# Fitting a minibinder to an Acinetobacter apolipoprotein-domain protein

The surface our binder covers is long and helical, with leucines, alanines and valines interspersed among charged residues, especially lysines. It belongs to an Apolipoprotein A1/A4/E domain protein from Acinetobacter.

Target sequence: MTTENKLDELKAKAADAKVQGEKALDDLKENVKEKQASGKEALEEKATDLKGKLEDVQHSLQDKFDHLRTEAAHKLDDAKAKAAELKEEAATKLDELKTQATAKLDELKKTATDKLNKLKNHDSAE

The 65-residue binder meets it with two helices joined by a loop.

Starting sequence: SEKLRMYEEVLEAIEESVSVARETLEFALSVGGISATTISKLRNNVRNLESIEEEMRELVAEVAQ

Modelled complex:
């Protein structure tokens, strides 16, 4: 599993946890409203405060996931461009080496041919 | 590195979410008389966020290497 796949999985789990947490907190607020005890209004205020905190931290979490995912996408594009550059450089250098090896082989073949011809000419002269 | 710092910021945001979830559960328990179903949902929310936190810590450790 790649790092990006793990990040996508965690983002999805966090989104599910956000929805589940919001529902649980709404249920809590409803339970608090149903109470007939002294201090009910203070309890409702606290539950509303917690809901606000939850919304704030979940918004921040989703923003940070999105920012990280965007930067990862940019880095992948940069890596693809660099790999293409390196592939072309390697192909060019390989072609240069093949050209040099072919030229060297041709020189060796010419040297061998010249030596053989000198031997033939030397043997026939006489 | 900037990549590691971004992963750490996500982890910090998860830690904050866990803290709020725990605070909510503690409040619900302190109020008394909150339905067993609601308490169970709040406990599950804490557990789920804690699991996400653990997985994110592992991911941060991988990026740090």
């Amino acid at each position: 599993m790649t790092t990006e796949n793990k990040l996508d999985e965690l983002k999805a789990k966090a989104a599910d946890a956000k929805v589940q947490g919001e529902k649980a907190l709404d249920d809590l607020k409803e339970n608090v409203k149903e109470k007939q005890a002294s201090g009910k209004e203070a309890l409702e205020e606290k539950a509303t405060d917690l809901k606000g905190k939850l919304e704030d931290v979940q918004h921040s979490l989703q923003d940070k996931f999105d920012h990280l995912r965007t930067e990862a996408a940019h880095k992948l594009d940069d890596a693809k461009a660099k790999a293409a550059e390196l592939k072309e450089e390697a192909a060019t250098k390989l072609d240069e080496l093949k050209t040099q090896a072919t030229a060297k082989l041709d020189e060796l073949k010419k040297t061998a041919t010249d030596k053989l011809n000198k031997l033939k000419n030397h043997d026939s002269a006489e | 590195s900037e990549k590691l710092r971004m992963y750490e910021e996500v982890l910090e945001a998860i830690e904050e979410s866990v803290s709020v979830a725990r605070e909510t559960l503690e409040f619900a328990l302190s109020v008394g008389g909150i339905s067993a179903t609601t308490i169970s949902k709040l406990r599950n929310n804490v557990r789920n966020l804690e699991s996400i936190e653990e997985e994110m810590r592992e991911l941060v450790a991988e990026v740090a290497q």

All structures and binding changes here are computed, not measured. Each step mutates the parent sequence, the best design so far, and only improvements carry forward. Mutated residues are the binder's; their contact partners are the target's.

## Helix 1 and the loop

Problem: Glu9 rests against target Lys64, and Glu16 grazes Val57. Should E9Y with E16L bind worse than the starting design?

Solution: Yes, predicted binding is worse. No reliable pose emerges to show why.

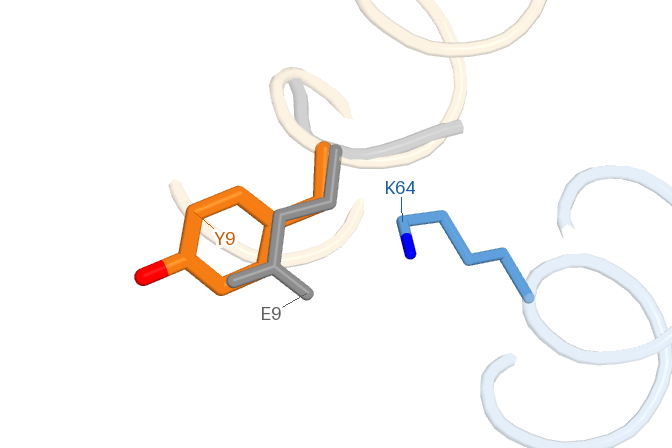
E9Y beside target Lys64, with the old side chain gray, the new one orange and target residues blue. These views use one predicted model apiece and draw its polar contacts as dashes; the description keeps to bonds found in a majority of the models.

Problem: Glu9 touches target Lys64, while loop residue Ile34 meets Leu28 and Asn31. Is E9Q with I34F expected to increase affinity?

Solution: No, a decrease is expected. Gln9 only brushes Lys64. Phe34 adds Val32 and Lys35, but binder Ser35 loses its backbone hydrogen bond to Asn31, suggesting a displaced loop.

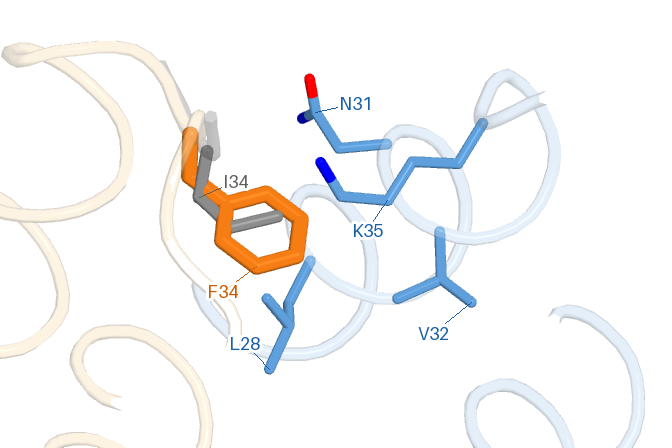
I34F with target Leu28, Asn31, Val32 and Lys35.

## Along both helices

Problem: On helix 2, Asn45 hydrogen-bonds to target Ala17's backbone and touches Gly21; Asn48 skims Gln20. Would N45H with N48F be a step backward?

Solution: No, a predicted step forward, and both are kept. His45 retains those contacts and adds a hydrogen bond to Gln20, while Phe48 covers Lys13, Asp16 and Ala17. The rings plausibly bury more surface.

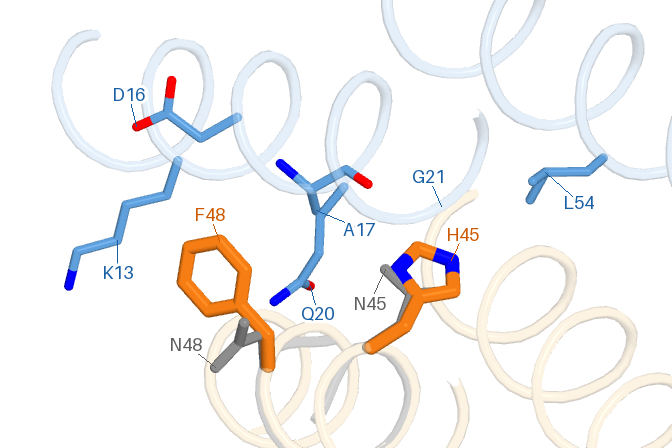
N45H and N48F with target Lys13, Asp16, Ala17 and Gln20.

Problem: Phe27 on helix 1 nestles among target Leu28, Leu43, Lys46, Ala47 and Leu50; Ile52 on helix 2 touches Lys13. Is F27W with I52E predicted to strengthen or weaken binding?

Solution: To weaken it greatly, leaving no dependable pose. Tryptophan may be too bulky, or glutamate costly to bury.

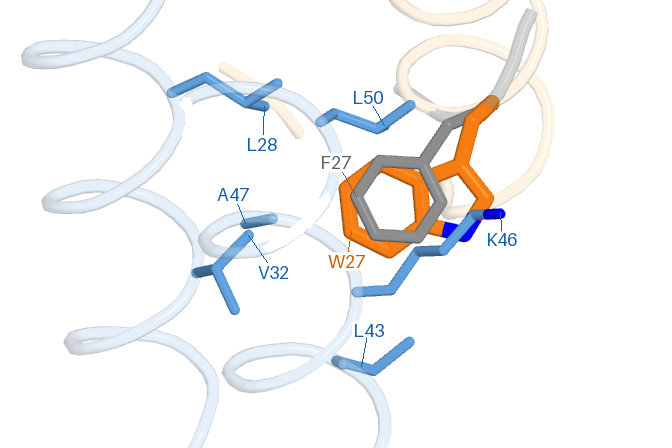
F27W among target Leu28, Leu43 and Leu50.

Problem: On helix 2, Glu55 touches target Leu10 and salt-bridges Lys13, near the target's like-charged Glu9. Leu59 contacts Thr3, Lys6 and Leu7. Does E55Q with L59S bind more poorly, as a colleague suspects?

Solution: No, predicted binding is comparable, so the parent sequence stays. Gln55 hydrogen-bonds to Lys13, while Ser59 scarcely reaches the target. Reduced repulsion may offset lost packing.

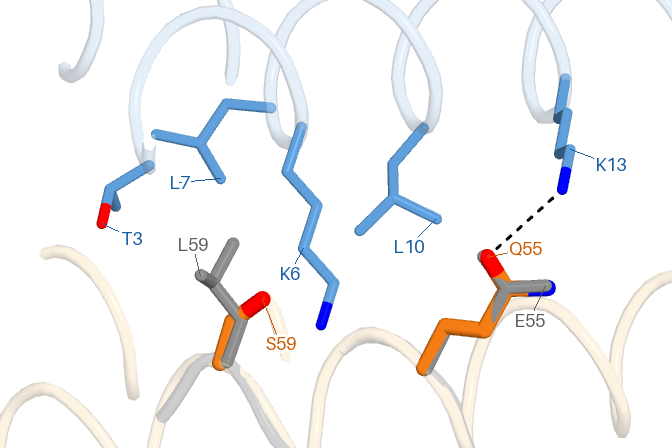
E55Q and L59S with target Lys6, Leu10 and Lys13.

Problem: Ser17, midway along helix 1, grazes target Val57, Gln58 and Leu61; Leu42 on helix 2 touches Ala24. Should S17Y with L42I bind worse than the parent sequence?

Solution: No, it is predicted to bind better, and both carry forward. Tyr17 packs against all three grazed residues plus Leu54, hydrogen-bonding to Gln58 and target Ala17's backbone. Ile42 shifts to Leu28. Tyrosine probably fills a gap, though its contribution is not isolated.

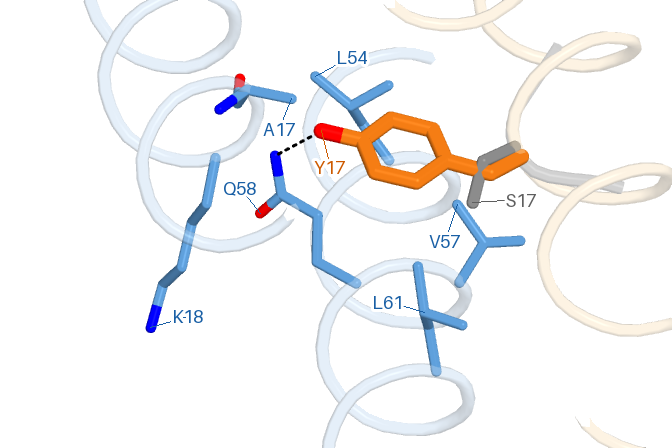
S17Y with target Ala17, Leu54, Val57, Gln58 and Leu61.

Problem: Ala13 on helix 1 meets target Leu61; Thr38 on helix 2 touches Asp27 and Leu28 and hydrogen-bonds to Asn31. Is A13I with T38K expected to raise affinity?

Solution: No, a large decrease is expected, with no trustworthy pose. Crowding at 13 or losing threonine's hydrogen bond could be responsible.

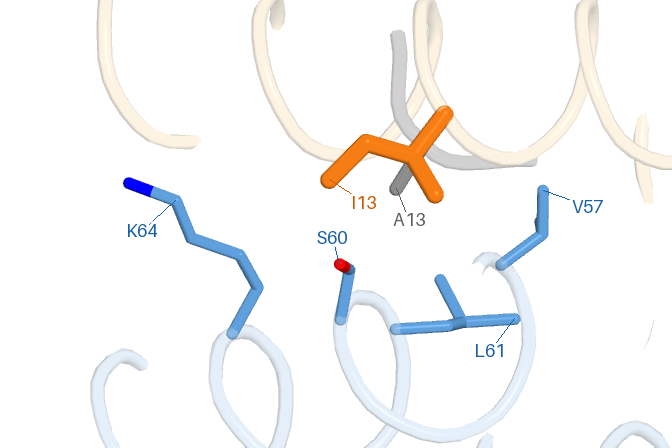
A13I with target Val57, Ser60, Leu61 and Lys64.

Problem: On helix 1, Val20 lies against target Lys53, Leu54 and Val57, and Thr24 against Leu25. Would V20Y with T24A be a setback?

Solution: Yes, modelled binding worsens sharply. Tyr20 gains no partners, Ala24 makes only faint contact, and binder Glu23 loses its salt bridge to Lys53. The pair may crowd one spot while hollowing another.

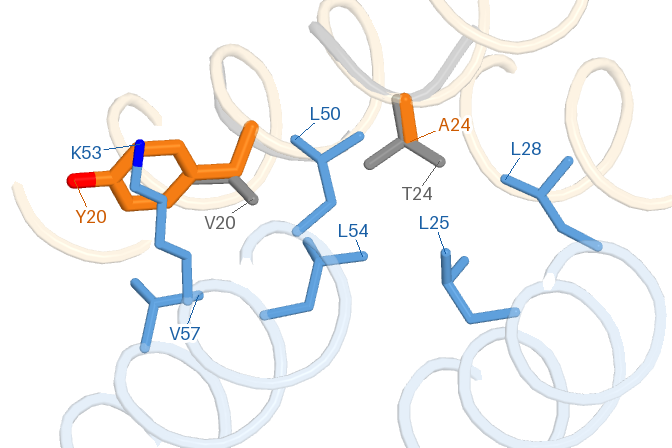
V20Y and T24A with target Leu25, Lys53, Leu54 and Val57.

Problem: Ile42 touches target Leu28, and Phe48 covers Lys13, Asp16 and Ala17. Are the reversions I42L and F48N predicted to strengthen or weaken binding?

Solution: To weaken it. Leu42 returns to Ala24, Asn48 trades packing for a hydrogen bond to Gln20, and binder Tyr17 loses its bond to Ala17. One new polar contact apparently cannot repay those losses.

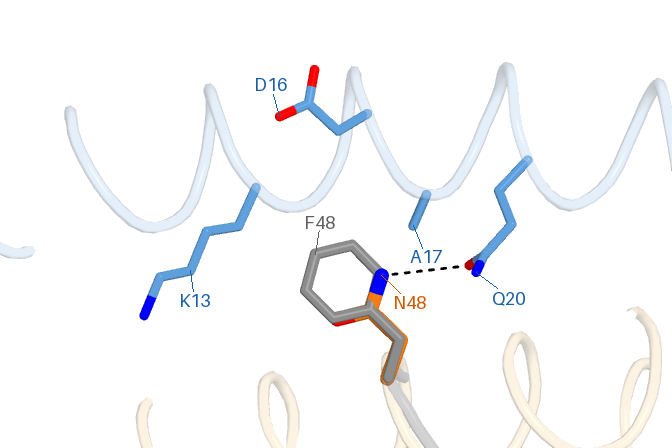
F48N with target Lys13, Asp16, Ala17 and Gln20.

Problem: Tyr17 spans target Ala17 and the Leu54 to Leu61 stretch; Lys41 on helix 2 touches Ala24 and salt-bridges Asp27. Is it true that Y17I with K41V binds more poorly?

Solution: Yes, far more poorly in the prediction, and the pose is uncertain. Neither new side chain can form the old polar bonds, a likely cost.

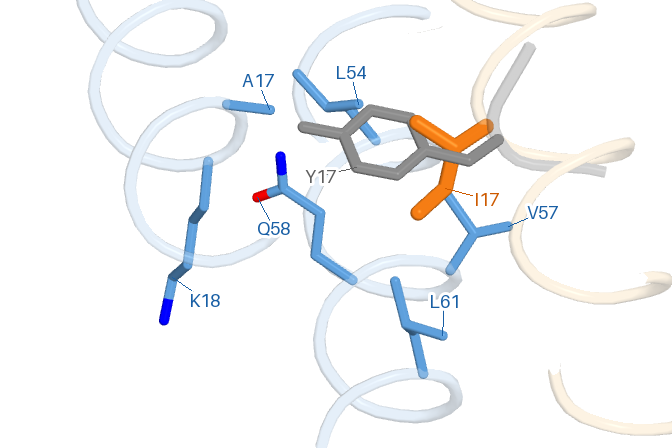
Y17I with target Ala17, Leu54, Gln58 and Leu61.

## The helix ends and their neighbours

Problem: At opposite ends of helix 1, Lys3 brushes target Lys75, and Val31 contacts Lys35 and Leu43. Glu55 touches Leu10 and pairs with Lys13. Should K3E, V31S and E55S together bind worse?

Solution: No, predicted binding improves, and all three are kept. Glu3 salt-bridges Lys75, Ser31 makes a backbone hydrogen bond to Lys35, and Ser55 retains only Leu10. Better charge matching may contribute.

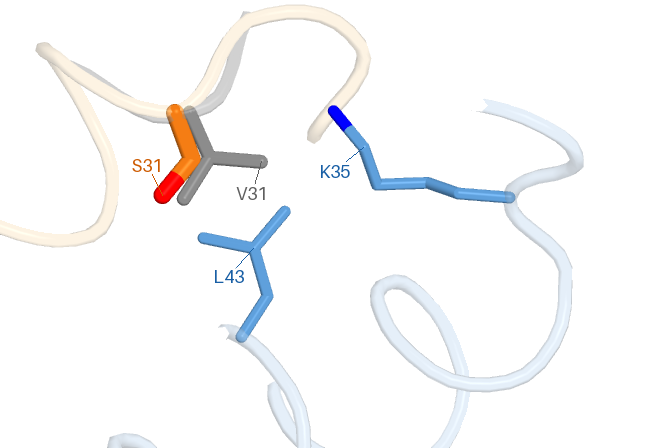
V31S with target Lys35 and Leu43.

Problem: Glu9 touches target Lys64, and Leu59 meets Thr3, Lys6 and Leu7. Is E9L with L59F expected to increase affinity?

Solution: No, a steep drop is expected. Both keep their partners, so the cause is unclear, although binder Glu2 now approaches the like-charged target Glu71.

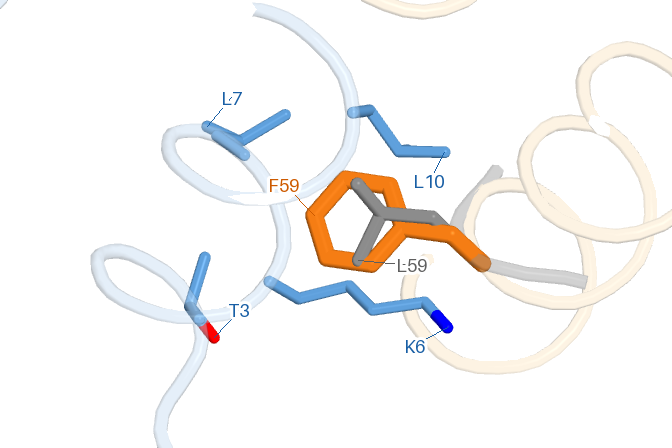
L59F with target Thr3, Lys6, Leu7 and Leu10.

Problem: Ser31 makes a backbone hydrogen bond to target Lys35; Thr38 contacts Asp27, Leu28 and Asn31, hydrogen-bonding to the last. Would S31I with T38I be a step backward?

Solution: Yes, a large one in the model. Ile31 packs against Lys35 and Leu43, and Ile38 keeps threonine's neighbours, but both hydrogen bonds vanish. Added hydrophobic surface seems a poor substitute.

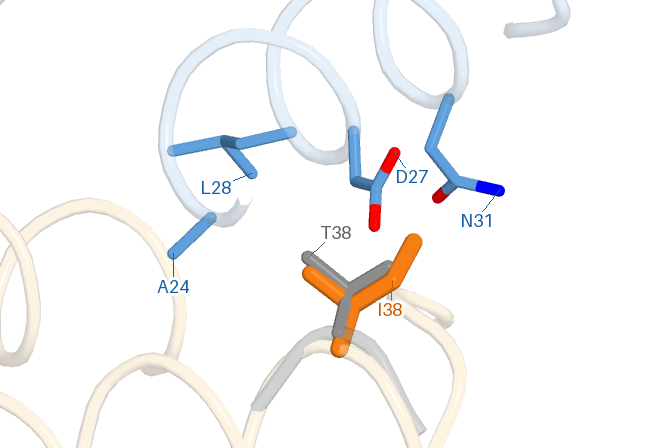
T38I with target Asp27, Leu28 and Asn31.

Problem: Phe27 occupies the target's leucine-rich patch, now also touching Val32. His45 contacts Ala17, Gln20 and Gly21, bonding to Ala17's backbone. Is F27M with H45F predicted to strengthen or weaken binding?

Solution: To weaken it greatly. Met27 misses Val32, and Phe45 reaches Leu54 but lacks histidine's hydrogen bond. Either loss could matter, as could the broken salt bridge between binder Glu23 and target Lys53.

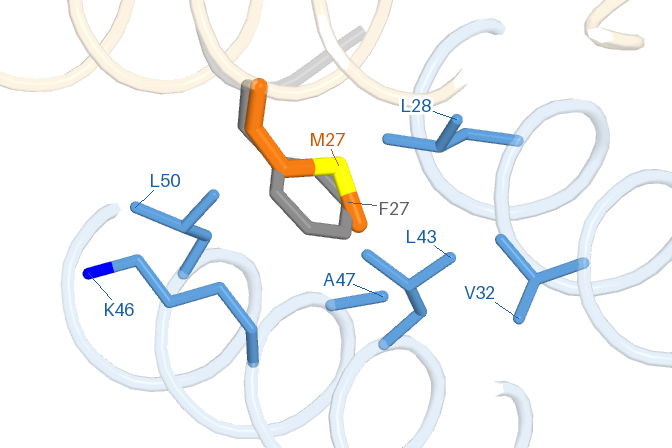
F27M with target Leu28, Val32, Leu43 and Leu50.

Problem: Early in helix 1, Glu3 pairs with target Lys75, and Met6 touches His67, Leu68 and Glu71. A colleague thinks E3D with M6Y binds more poorly; do you agree?

Solution: No, computed binding is comparable, and neither is kept. Asp3 preserves the salt bridge, and Tyr6 retains His67 and Glu71, which may suffice.

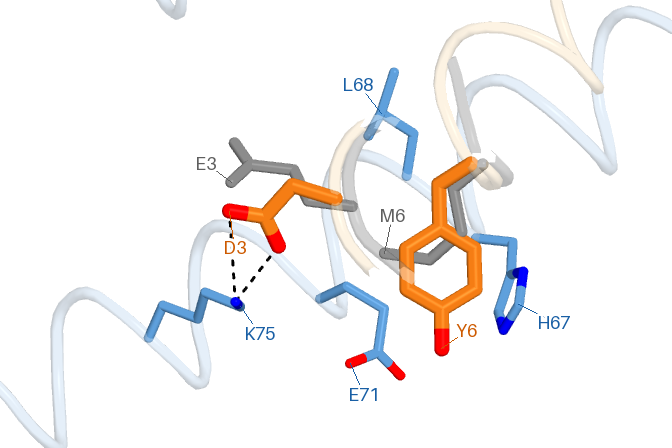
M6Y and E3D with target His67, Leu68, Glu71 and Lys75.

## The loop glycine and the helix faces

Problem: Gly32 makes a backbone hydrogen bond to target Lys35. His45 meets Ala17, Gln20 and Gly21, and Phe48 covers Lys13, Asp16 and Ala17. Should G32A, H45Q and F48W together bind worse?

Solution: Yes, predicted binding is far worse. Ala32 keeps its bond, Gln45 loses Gln20, and Trp48 loses Asp16 while bonding to Lys13's backbone. Poorer shape matching may outweigh that extra bond.

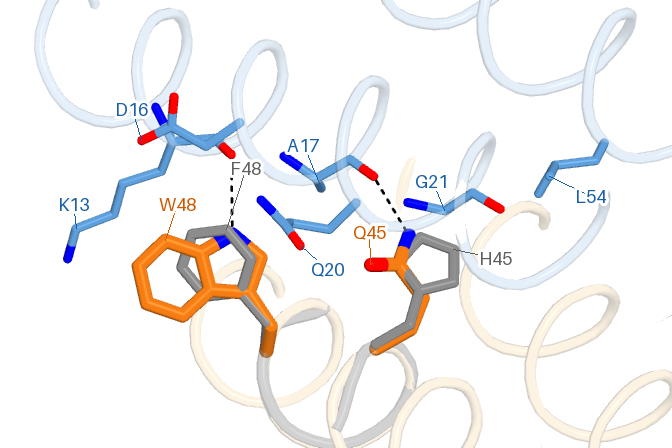
H45Q and F48W with target Lys13, Asp16, Ala17 and Gln20.

Problem: Glu9 rests on target Lys64, and Gly32 bonds to Lys35. Is E9K with G32I expected to raise affinity?

Solution: No, a decrease is expected, although both contacts persist. Lys9 may repel Lys64, or the loop may need glycine's flexibility.

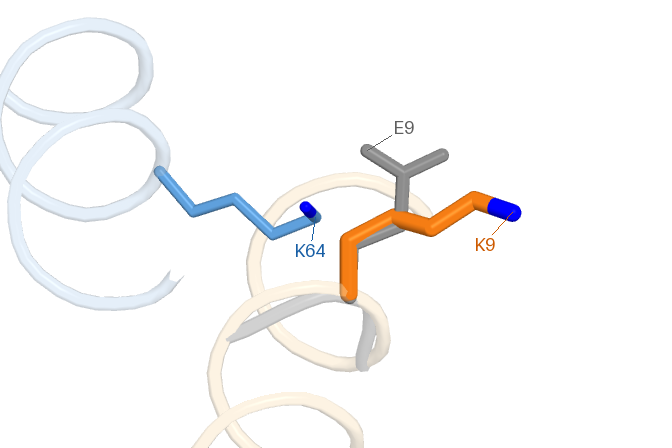
E9K beside target Lys64.

Problem: Gly32 bonds to target Lys35, and Glu62, late in helix 2, salt-bridges Lys6. Would G32Y with E62T set the binder back?

Solution: Yes, modelled binding worsens. Tyr32 keeps the backbone bond without adding contacts, and Thr62 has no steady partner. The lost salt bridge plausibly contributes.

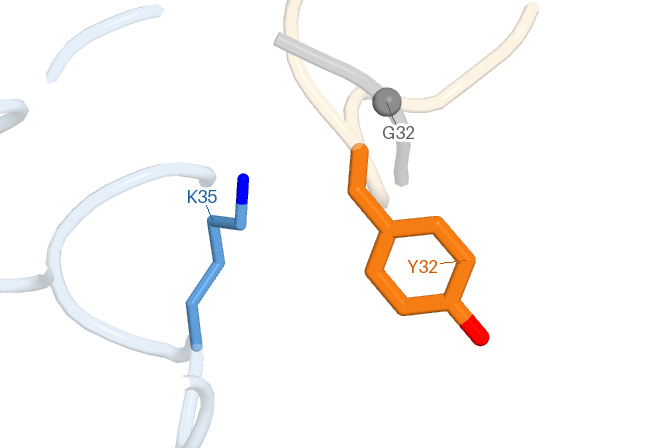
G32Y beside target Lys35.

## The whole interface

The best design carries K3E, S17Y, V31S, L42I, N45H, N48F and E55S. It is predicted to bind far better than the start, with a confidently modelled interface.

Final sequence: SEELRMYEEVLEAIEEYVSVARETLEFALSSGGISATTISKIRNHVRFLESIEESMRELVAEVAQ

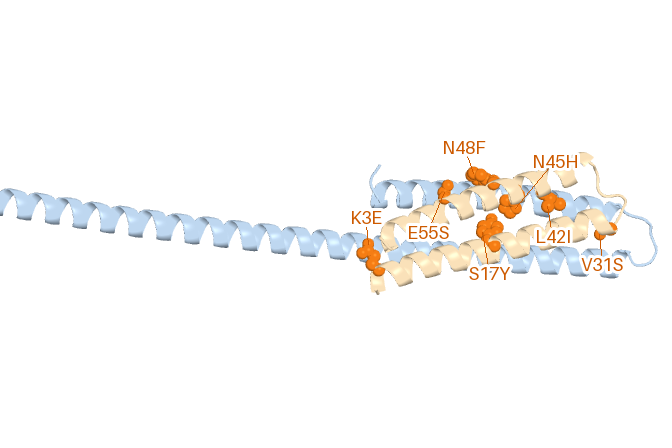
The final complex, with the target pale blue, the binder pale orange and side chains that differ from the start as orange spheres.

What does this target want? Because mutations come in groups, individual preferences remain inferences. The predictions favor a hydrophobic binder face, including Val10, Ala13, Val20, Phe27, Ile42 and Phe48, together with rings that both pack and hydrogen-bond, Tyr17 and His45. Around the binder's loop they favor small residues that hydrogen-bond: Ser31, Gly32, Ser35 and Thr38. Binder glutamates at 3, 9, 23 and 62 suit the target's lysines, while Lys41 complements target Asp27.

The predictions discourage combinations that enlarge binder positions 13, 20, 27 or 32, remove the acid at 9, or trade the hydrogen-bonding side chains at 17, 38 and 45 for purely hydrophobic ones.